# Shaping a minibinder for a bacterial PTS EIIA domain

The target is a bacterial PTS EIIA type-2 domain-containing protein.

Target sequence: MRLSEMLKTNAINLRLKSRTKRDTLVEMVELLETGHGFNSQGEILDRVMRREAMMTTGIGNGVAIPHGKARSVDRMAAACGVAPEGIDFESEDGQPTYLFVLFVSPENAATLHVRVLANISRLLKEETVRKALREAKSPEAFLTVLQSAESAYIP

Starting binder: RRRRRRRRRRRRRREEERLELLEEKADFFFGEIVKRYFRKGGTGDDDDDLFDDIVKALESVLEELEEEEEEAEEEEEEEEE

All structures and binding effects here come from computation rather than measurement.

## 1. E16->S, D48->Q and V55->Y

We begin with E16->S in the binder's first helix, plus D48->Q and V55->Y in its second. E16 grazes target N108, D48 rests against target K125, and V55 against target S121 and R122. The predicted effect is negative, so we keep the starting design as the parent sequence.

Q48 adds a hydrogen bond to the target's K125 backbone, but Y55 trades S121 for A118, and binder E59 loses its salt bridge to target R122. The bulky ring may disturb that pairing.

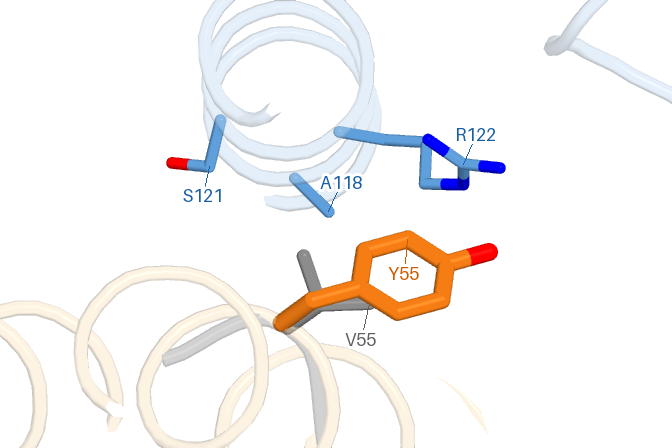
V55->Y beside target A118, S121 and R122, with the old side chain gray, the new one orange and target residues blue. Here and below, any dashes link polar atoms that lie close in one sampled model; the text goes by what most predictions agree on, which may be fewer bonds.

## 2. E69->M

Binder E69, on the second helix, hydrogen-bonds to target T111. E69->M is predicted to be neutral, and the parent sequence stays. Methionine only brushes T111, which suggests that the bond contributes little.

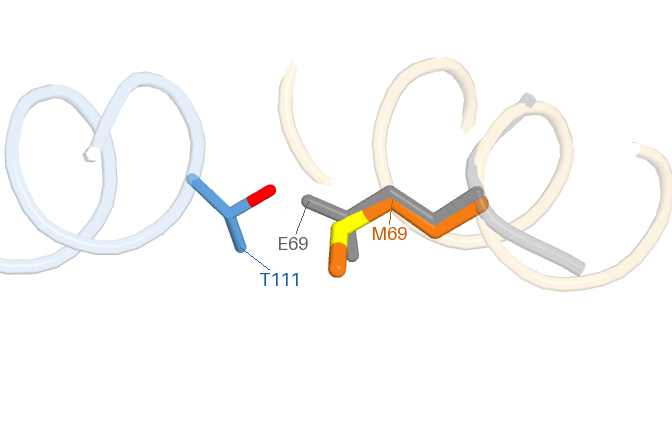
E69->M near target T111.

## 3. E23->D and L62->W

Binder E23 lies against target A110 and V114, forms a salt bridge with K69 and hydrogen-bonds to H113. Binder L62 meets target T111, V114 and R115. Together, E23->D and L62->W are predicted to be strongly deleterious, and we drop them.

The binder cannot be placed reliably. Lost reach at 23 or crowding at 62 could be responsible.

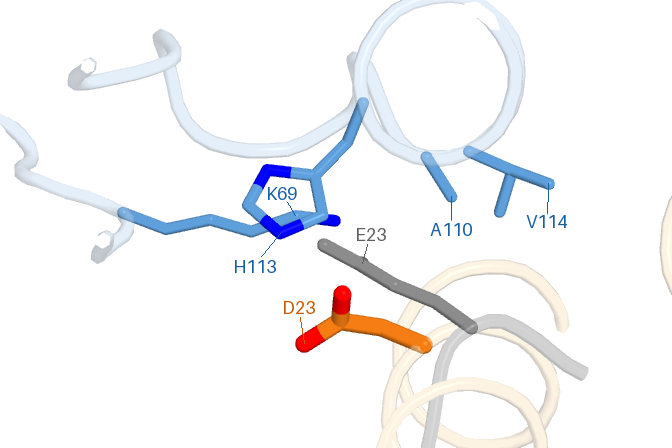
E23->D with target K69, A110, H113 and V114.

## 4. E59->Y and E69->L

Now E59->Y removes the salt bridge to target R122, and E69->L the hydrogen bond to target T111. The predicted effect is strongly negative, and the binding mode becomes uncertain. Since E69 tolerates methionine, suspicion falls on position 59, though this round cannot separate them.

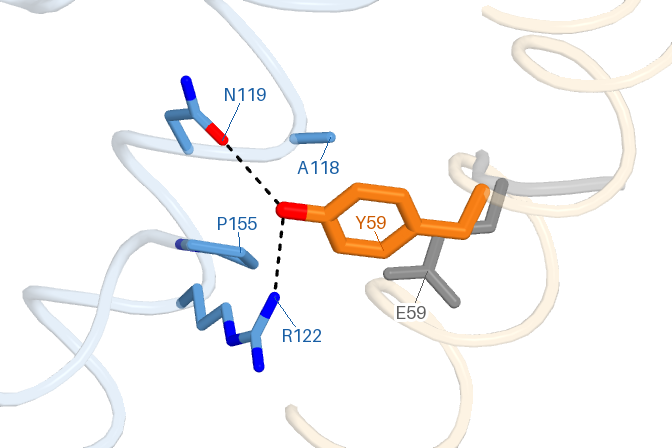
E59->Y among target A118, N119, R122 and P155.

## 5. I54->V

I54->V trims one carbon from a second-helix residue that just reaches target S121. It is predicted to be deleterious, leaving no dependable model of the complex. So faint a contact hardly explains this; perhaps isoleucine supports the binder's own fold.

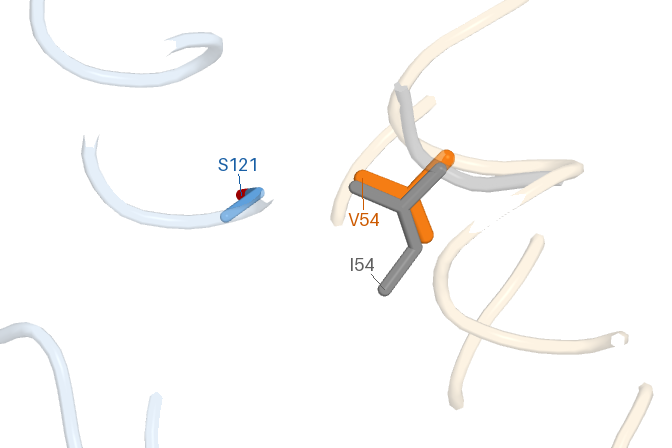
I54->V near target S121.

## 6. A26->G and F51->I

Binder A26 touches target V114, while binder F51 nestles among target I59, S121, L124 and K125. With A26->G and F51->I, the predicted effect is negative, and the parent sequence stands.

The placement is again unreliable. Glycine may loosen the first helix, and isoleucine may underfill the space the ring occupies.

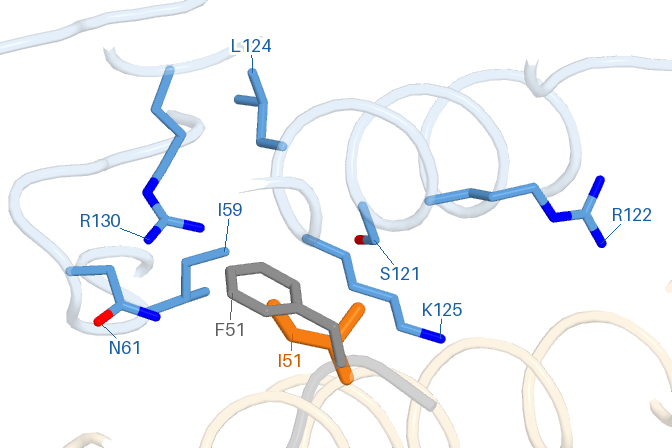
F51->I amid target I59, N61, S121, L124 and K125.

## 7. D52->S

Binder D52 forms a salt bridge with target K125. D52->S is predicted to be neutral, and we do not carry it forward.

Serine hydrogen-bonds to the same lysine, while binder D48 and L58 lose touch with target K125 and V114, respectively. A polar partner seems sufficient here.

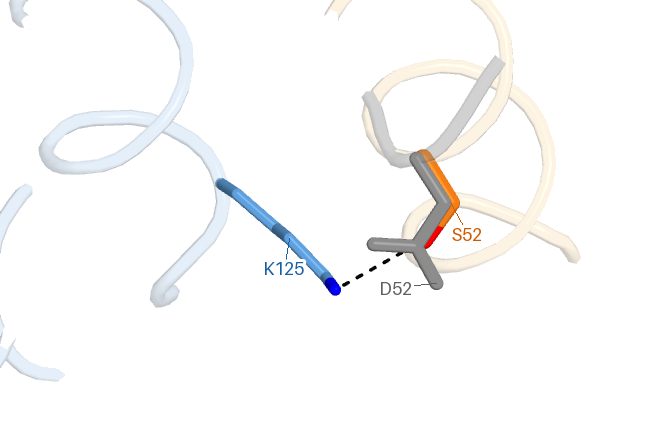
D52->S beside target K125.

## 8. L65->M

Binder L65, on the second helix, leans on target A110 and V114. L65->M is predicted to be strongly beneficial, and it gives us a new parent sequence.

Methionine keeps those partners and adds T111, although binder L62 gives up T111 and binder E59 fits less closely against target R122. The flexible, unbranched chain probably follows this largely nonpolar surface better than leucine.

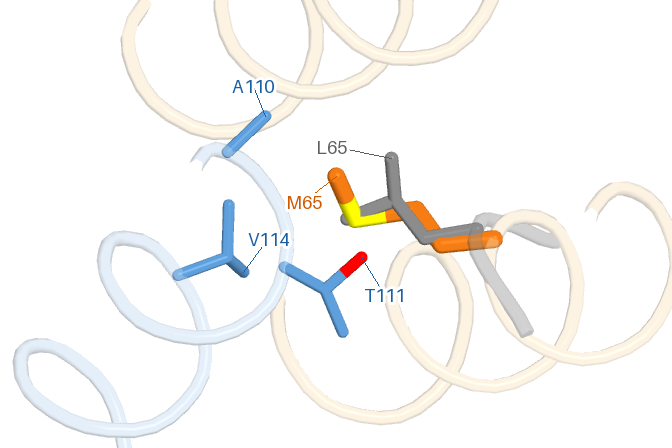
L65->M against target A110, T111 and V114.

## 9. E66->Q

Next door, binder E66 pairs with target R115. For E66->Q, the predicted effect is negligible, so glutamate stays. Glutamine makes no lasting contact with the target, suggesting that this salt bridge is dispensable.

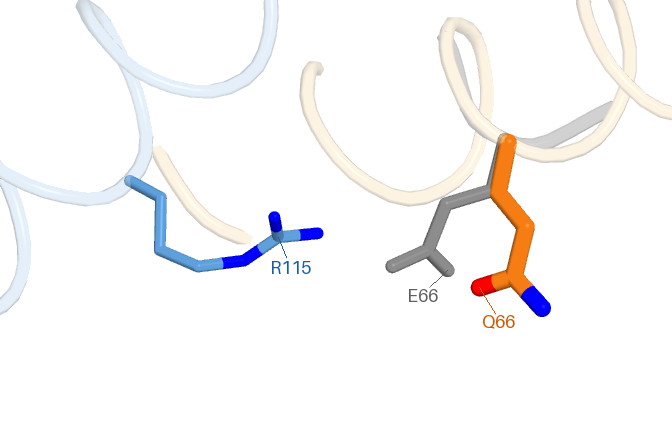
E66->Q near target R115.

## 10. E23->D and E59->D

E23->D shortens the acid touching target K69, A110, H113 and V114, and E59->D the one paired with target R122. The combination is predicted to be deleterious, and we discard it.

Both salt bridges survive, but D23 no longer reaches H113. Side-chain length may matter, as may aspartate's poorer fit in a helix.

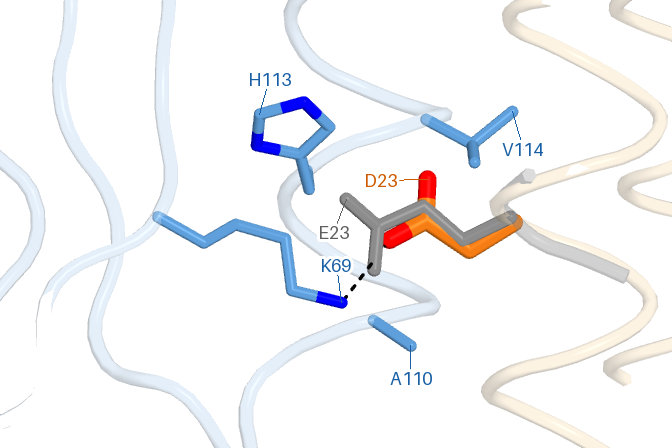
E23->D beside target K69, A110, H113 and V114.

## 11. E20->D and M65->Q

Binder E20 skims target K69, E107 and A110, while binder M65 covers target A110, T111 and V114. For E20->D with M65->Q, the predicted effect is strongly negative.

D20 gains a salt bridge to K69, but Q65 merely grazes T111. Binder L19 and L22 now meet target A110, and binder E23 leaves A110 and V114. A polar amide probably suits this patch poorly.

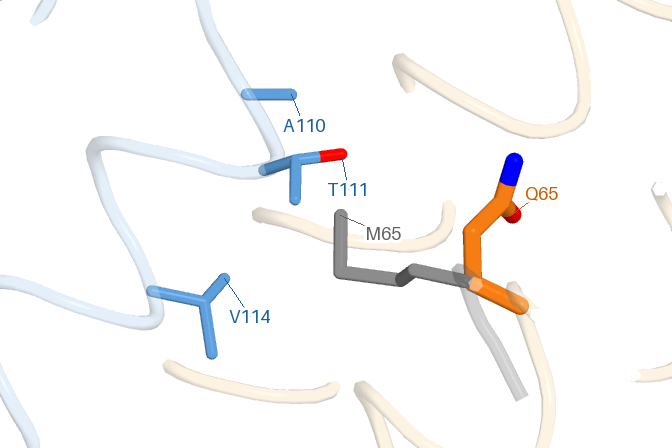
M65->Q with target A110, T111 and V114.

## 12. R39->T, D48->E and L58->K

Binder R39 has no regular partner on the target, D48 touches target K125, and L58 sits against target V114, L117 and A118. R39->T, D48->E and L58->K together are predicted to be strongly deleterious.

No trustworthy placement emerges. Burying lysine's charge against a hydrophobic surface is the likeliest cause, though it is not tested alone.

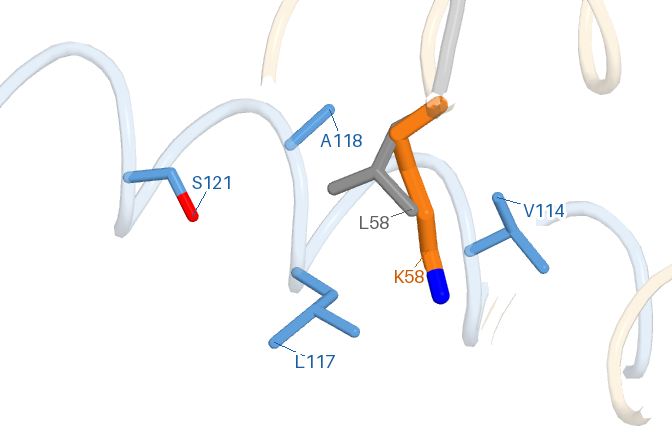
L58->K, laid onto the parent sequence's pose, with target V114, L117, A118 and S121.

## 13. D27->W and L62->T

Binder D27 forms a salt bridge with target R51 and a hydrogen bond with H67; binder L62 contacts target V114 and R115. We try D27->W and L62->T, and the predicted effect is strongly negative.

Tryptophan touches H67 and L117 but loses those polar bonds, and threonine loses V114. Binder E23 and F30 also part from target H113 and T57, respectively. Both substitutions plausibly hurt.

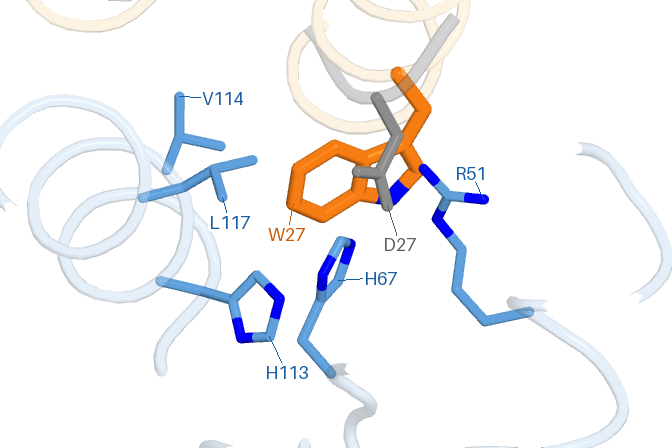
D27->W among target R51, H67, H113, V114 and L117.

## 14. F38->R, G44->F and E69->S

Binder F38 lies across target G60, E92 and D93. G44, in the binder's loop, brushes target N61, and E69 bonds to target T111. The set F38->R, G44->F and E69->S is predicted to be strongly deleterious, so the parent sequence holds.

R38 hydrogen-bonds to the target's E92 backbone but leaves G60 and D93, while F44 and S69 find no steady partners. Losing the flat ring at 38, or the loop's flexibility, could explain the result.

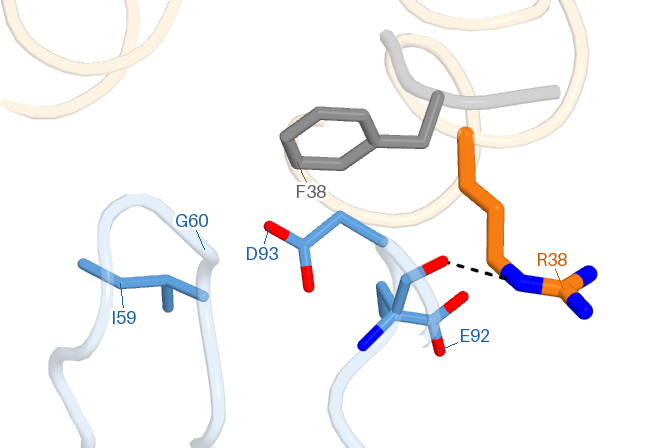
F38->R beside target I59, G60, E92 and D93.

## 15. L62->I and M65->Q

L62->I alters the residue against target V114 and R115, and M65->Q the one against target A110, T111 and V114. The predicted effect is strongly negative.

Isoleucine keeps its partners, while glutamine disengages. Binder L19 and L22 again meet target A110, and this echo of round 11 points toward position 65.

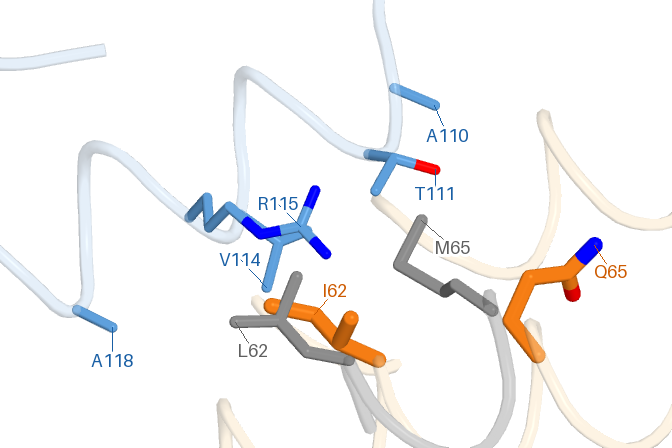
L62->I and M65->Q with target A110, T111, V114, R115 and A118.

## 16. E23->M and G31->S

E23->M removes the binder's charge beside target K69, A110, H113 and V114. G31->S adds a side chain where the first helix just meets target M55. The pair is predicted to be beneficial, and both enter the parent sequence.

M23 gives up the polar bonds yet still lies against A110, H113 and V114, so reach may count for more than charge. S31 hydrogen-bonds to target R51 and rests on M55. Either substitution could supply the gain.

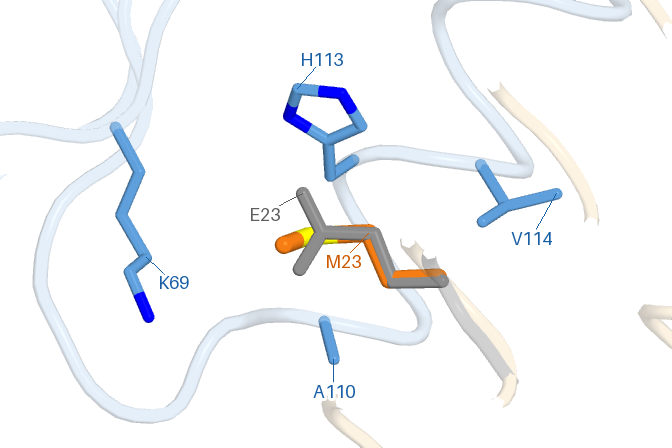
E23->M against target K69, A110, H113 and V114.

## 17. V34->L and K35->Q

Binder V34 touches target I59 and E92, and binder K35 also touches E92. V34->L with K35->Q is predicted to be strongly deleterious, and we reject both.

L34 keeps its partners, but Q35 turns to target M55. Binder F28, F38 and D48 lose target M55, G60 and K125, respectively. Leucine may be wedging the surfaces apart, or the lysine's charge may be missed.

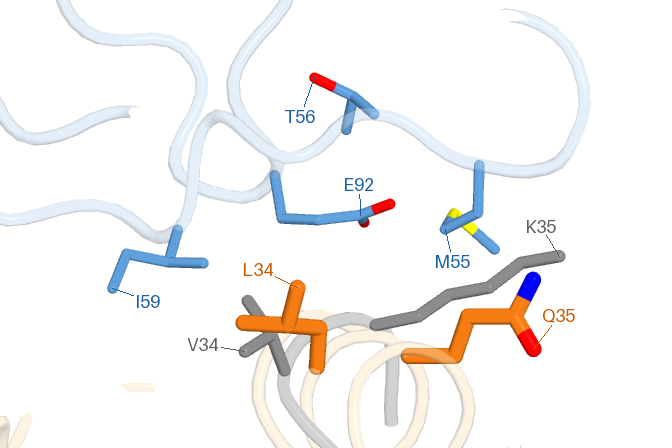
V34->L and K35->Q near target M55, T56, I59 and E92.

## 18. E16->L, V34->A and D47->A

Binder E16 grazes target N108, V34 meets target I59 and E92, and D47 touches target N61 while pairing with R130. With E16->L, V34->A and D47->A, the predicted effect is positive, and all join the parent sequence.

L16 settles against N108, A34 keeps its partners, and A47 gives up the salt bridge. Binder D27 gains hydrogen bonds to target R51 and H113, and binder S31 to the target's T56 backbone. A smaller residue at 34 may let the helix sit closer, but the credit cannot be divided.

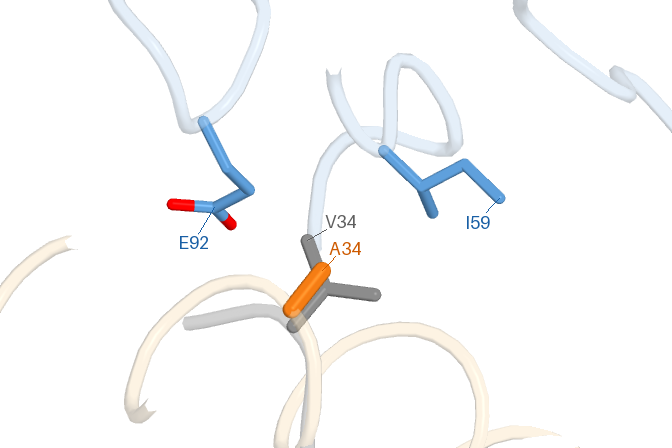
V34->A beside target I59 and E92.

## 19. K35->R

Binder K35 rests against target E92. K35->R is predicted to be neutral, so lysine remains. Arginine adds a salt bridge to E92 and reaches target M55, but solvent exposure may limit what these are worth.

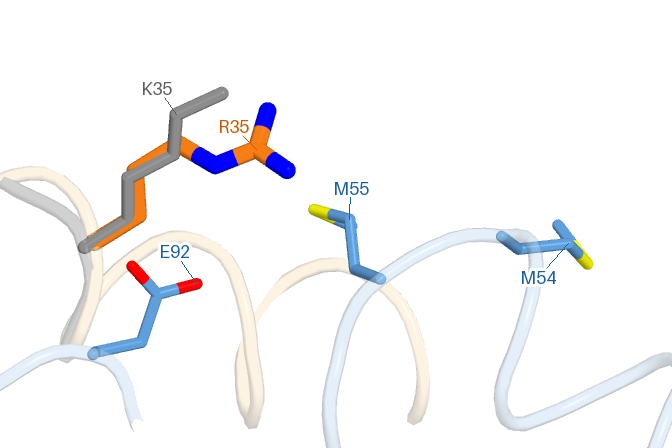
K35->R with target M54, M55 and E92.

## What this target wants

Our best design comes from round 18 and carries E16->L, E23->M, G31->S, V34->A, D47->A and L65->M. It is predicted to bind far better than the starting design, with a confidently modelled interface.

Final binder: RRRRRRRRRRRRRRELERLELLMEKADFFFSEIAKRYFRKGGTGDDADDLFDDIVKALESVLEEMEEEEEEAEEEEEEEEE

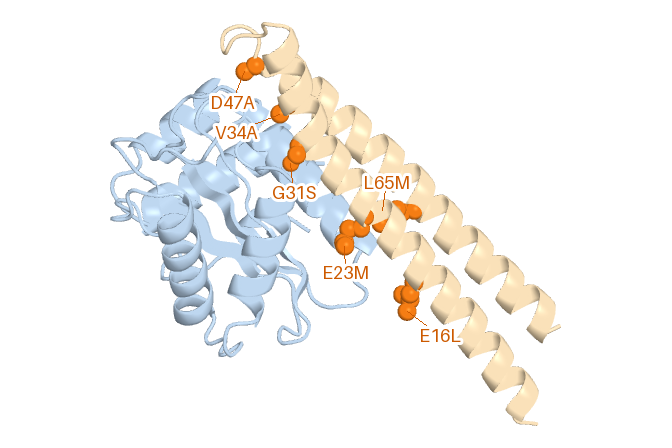
The final complex, with the target pale blue, the binder pale orange and side chains that differ from the start as orange spheres.

The predictions favor nonpolar cover for the target helix running from A110 to K125, supplied by binder M23, A26, L58, L62 and M65 around target V114, with V55 further along. Methionine at 65 is the clearest single gain. The best model also keeps the rings of binder F30 and F51 against target I59, and F38 against the target's G60 and E92 loops.

Among polar contacts, the predictions favor binder D27 and S31 facing target R51, and probably E59 facing target R122. The charges at binder positions 52, 66 and 69 each look optional.

They argue against shortening binder I54. More tentatively, because these substitutions come in combinations, they disfavor polar residues at binder positions 58, 62 and 65, aspartate at 23, and extra bulk at 27, 34, 55 and 62.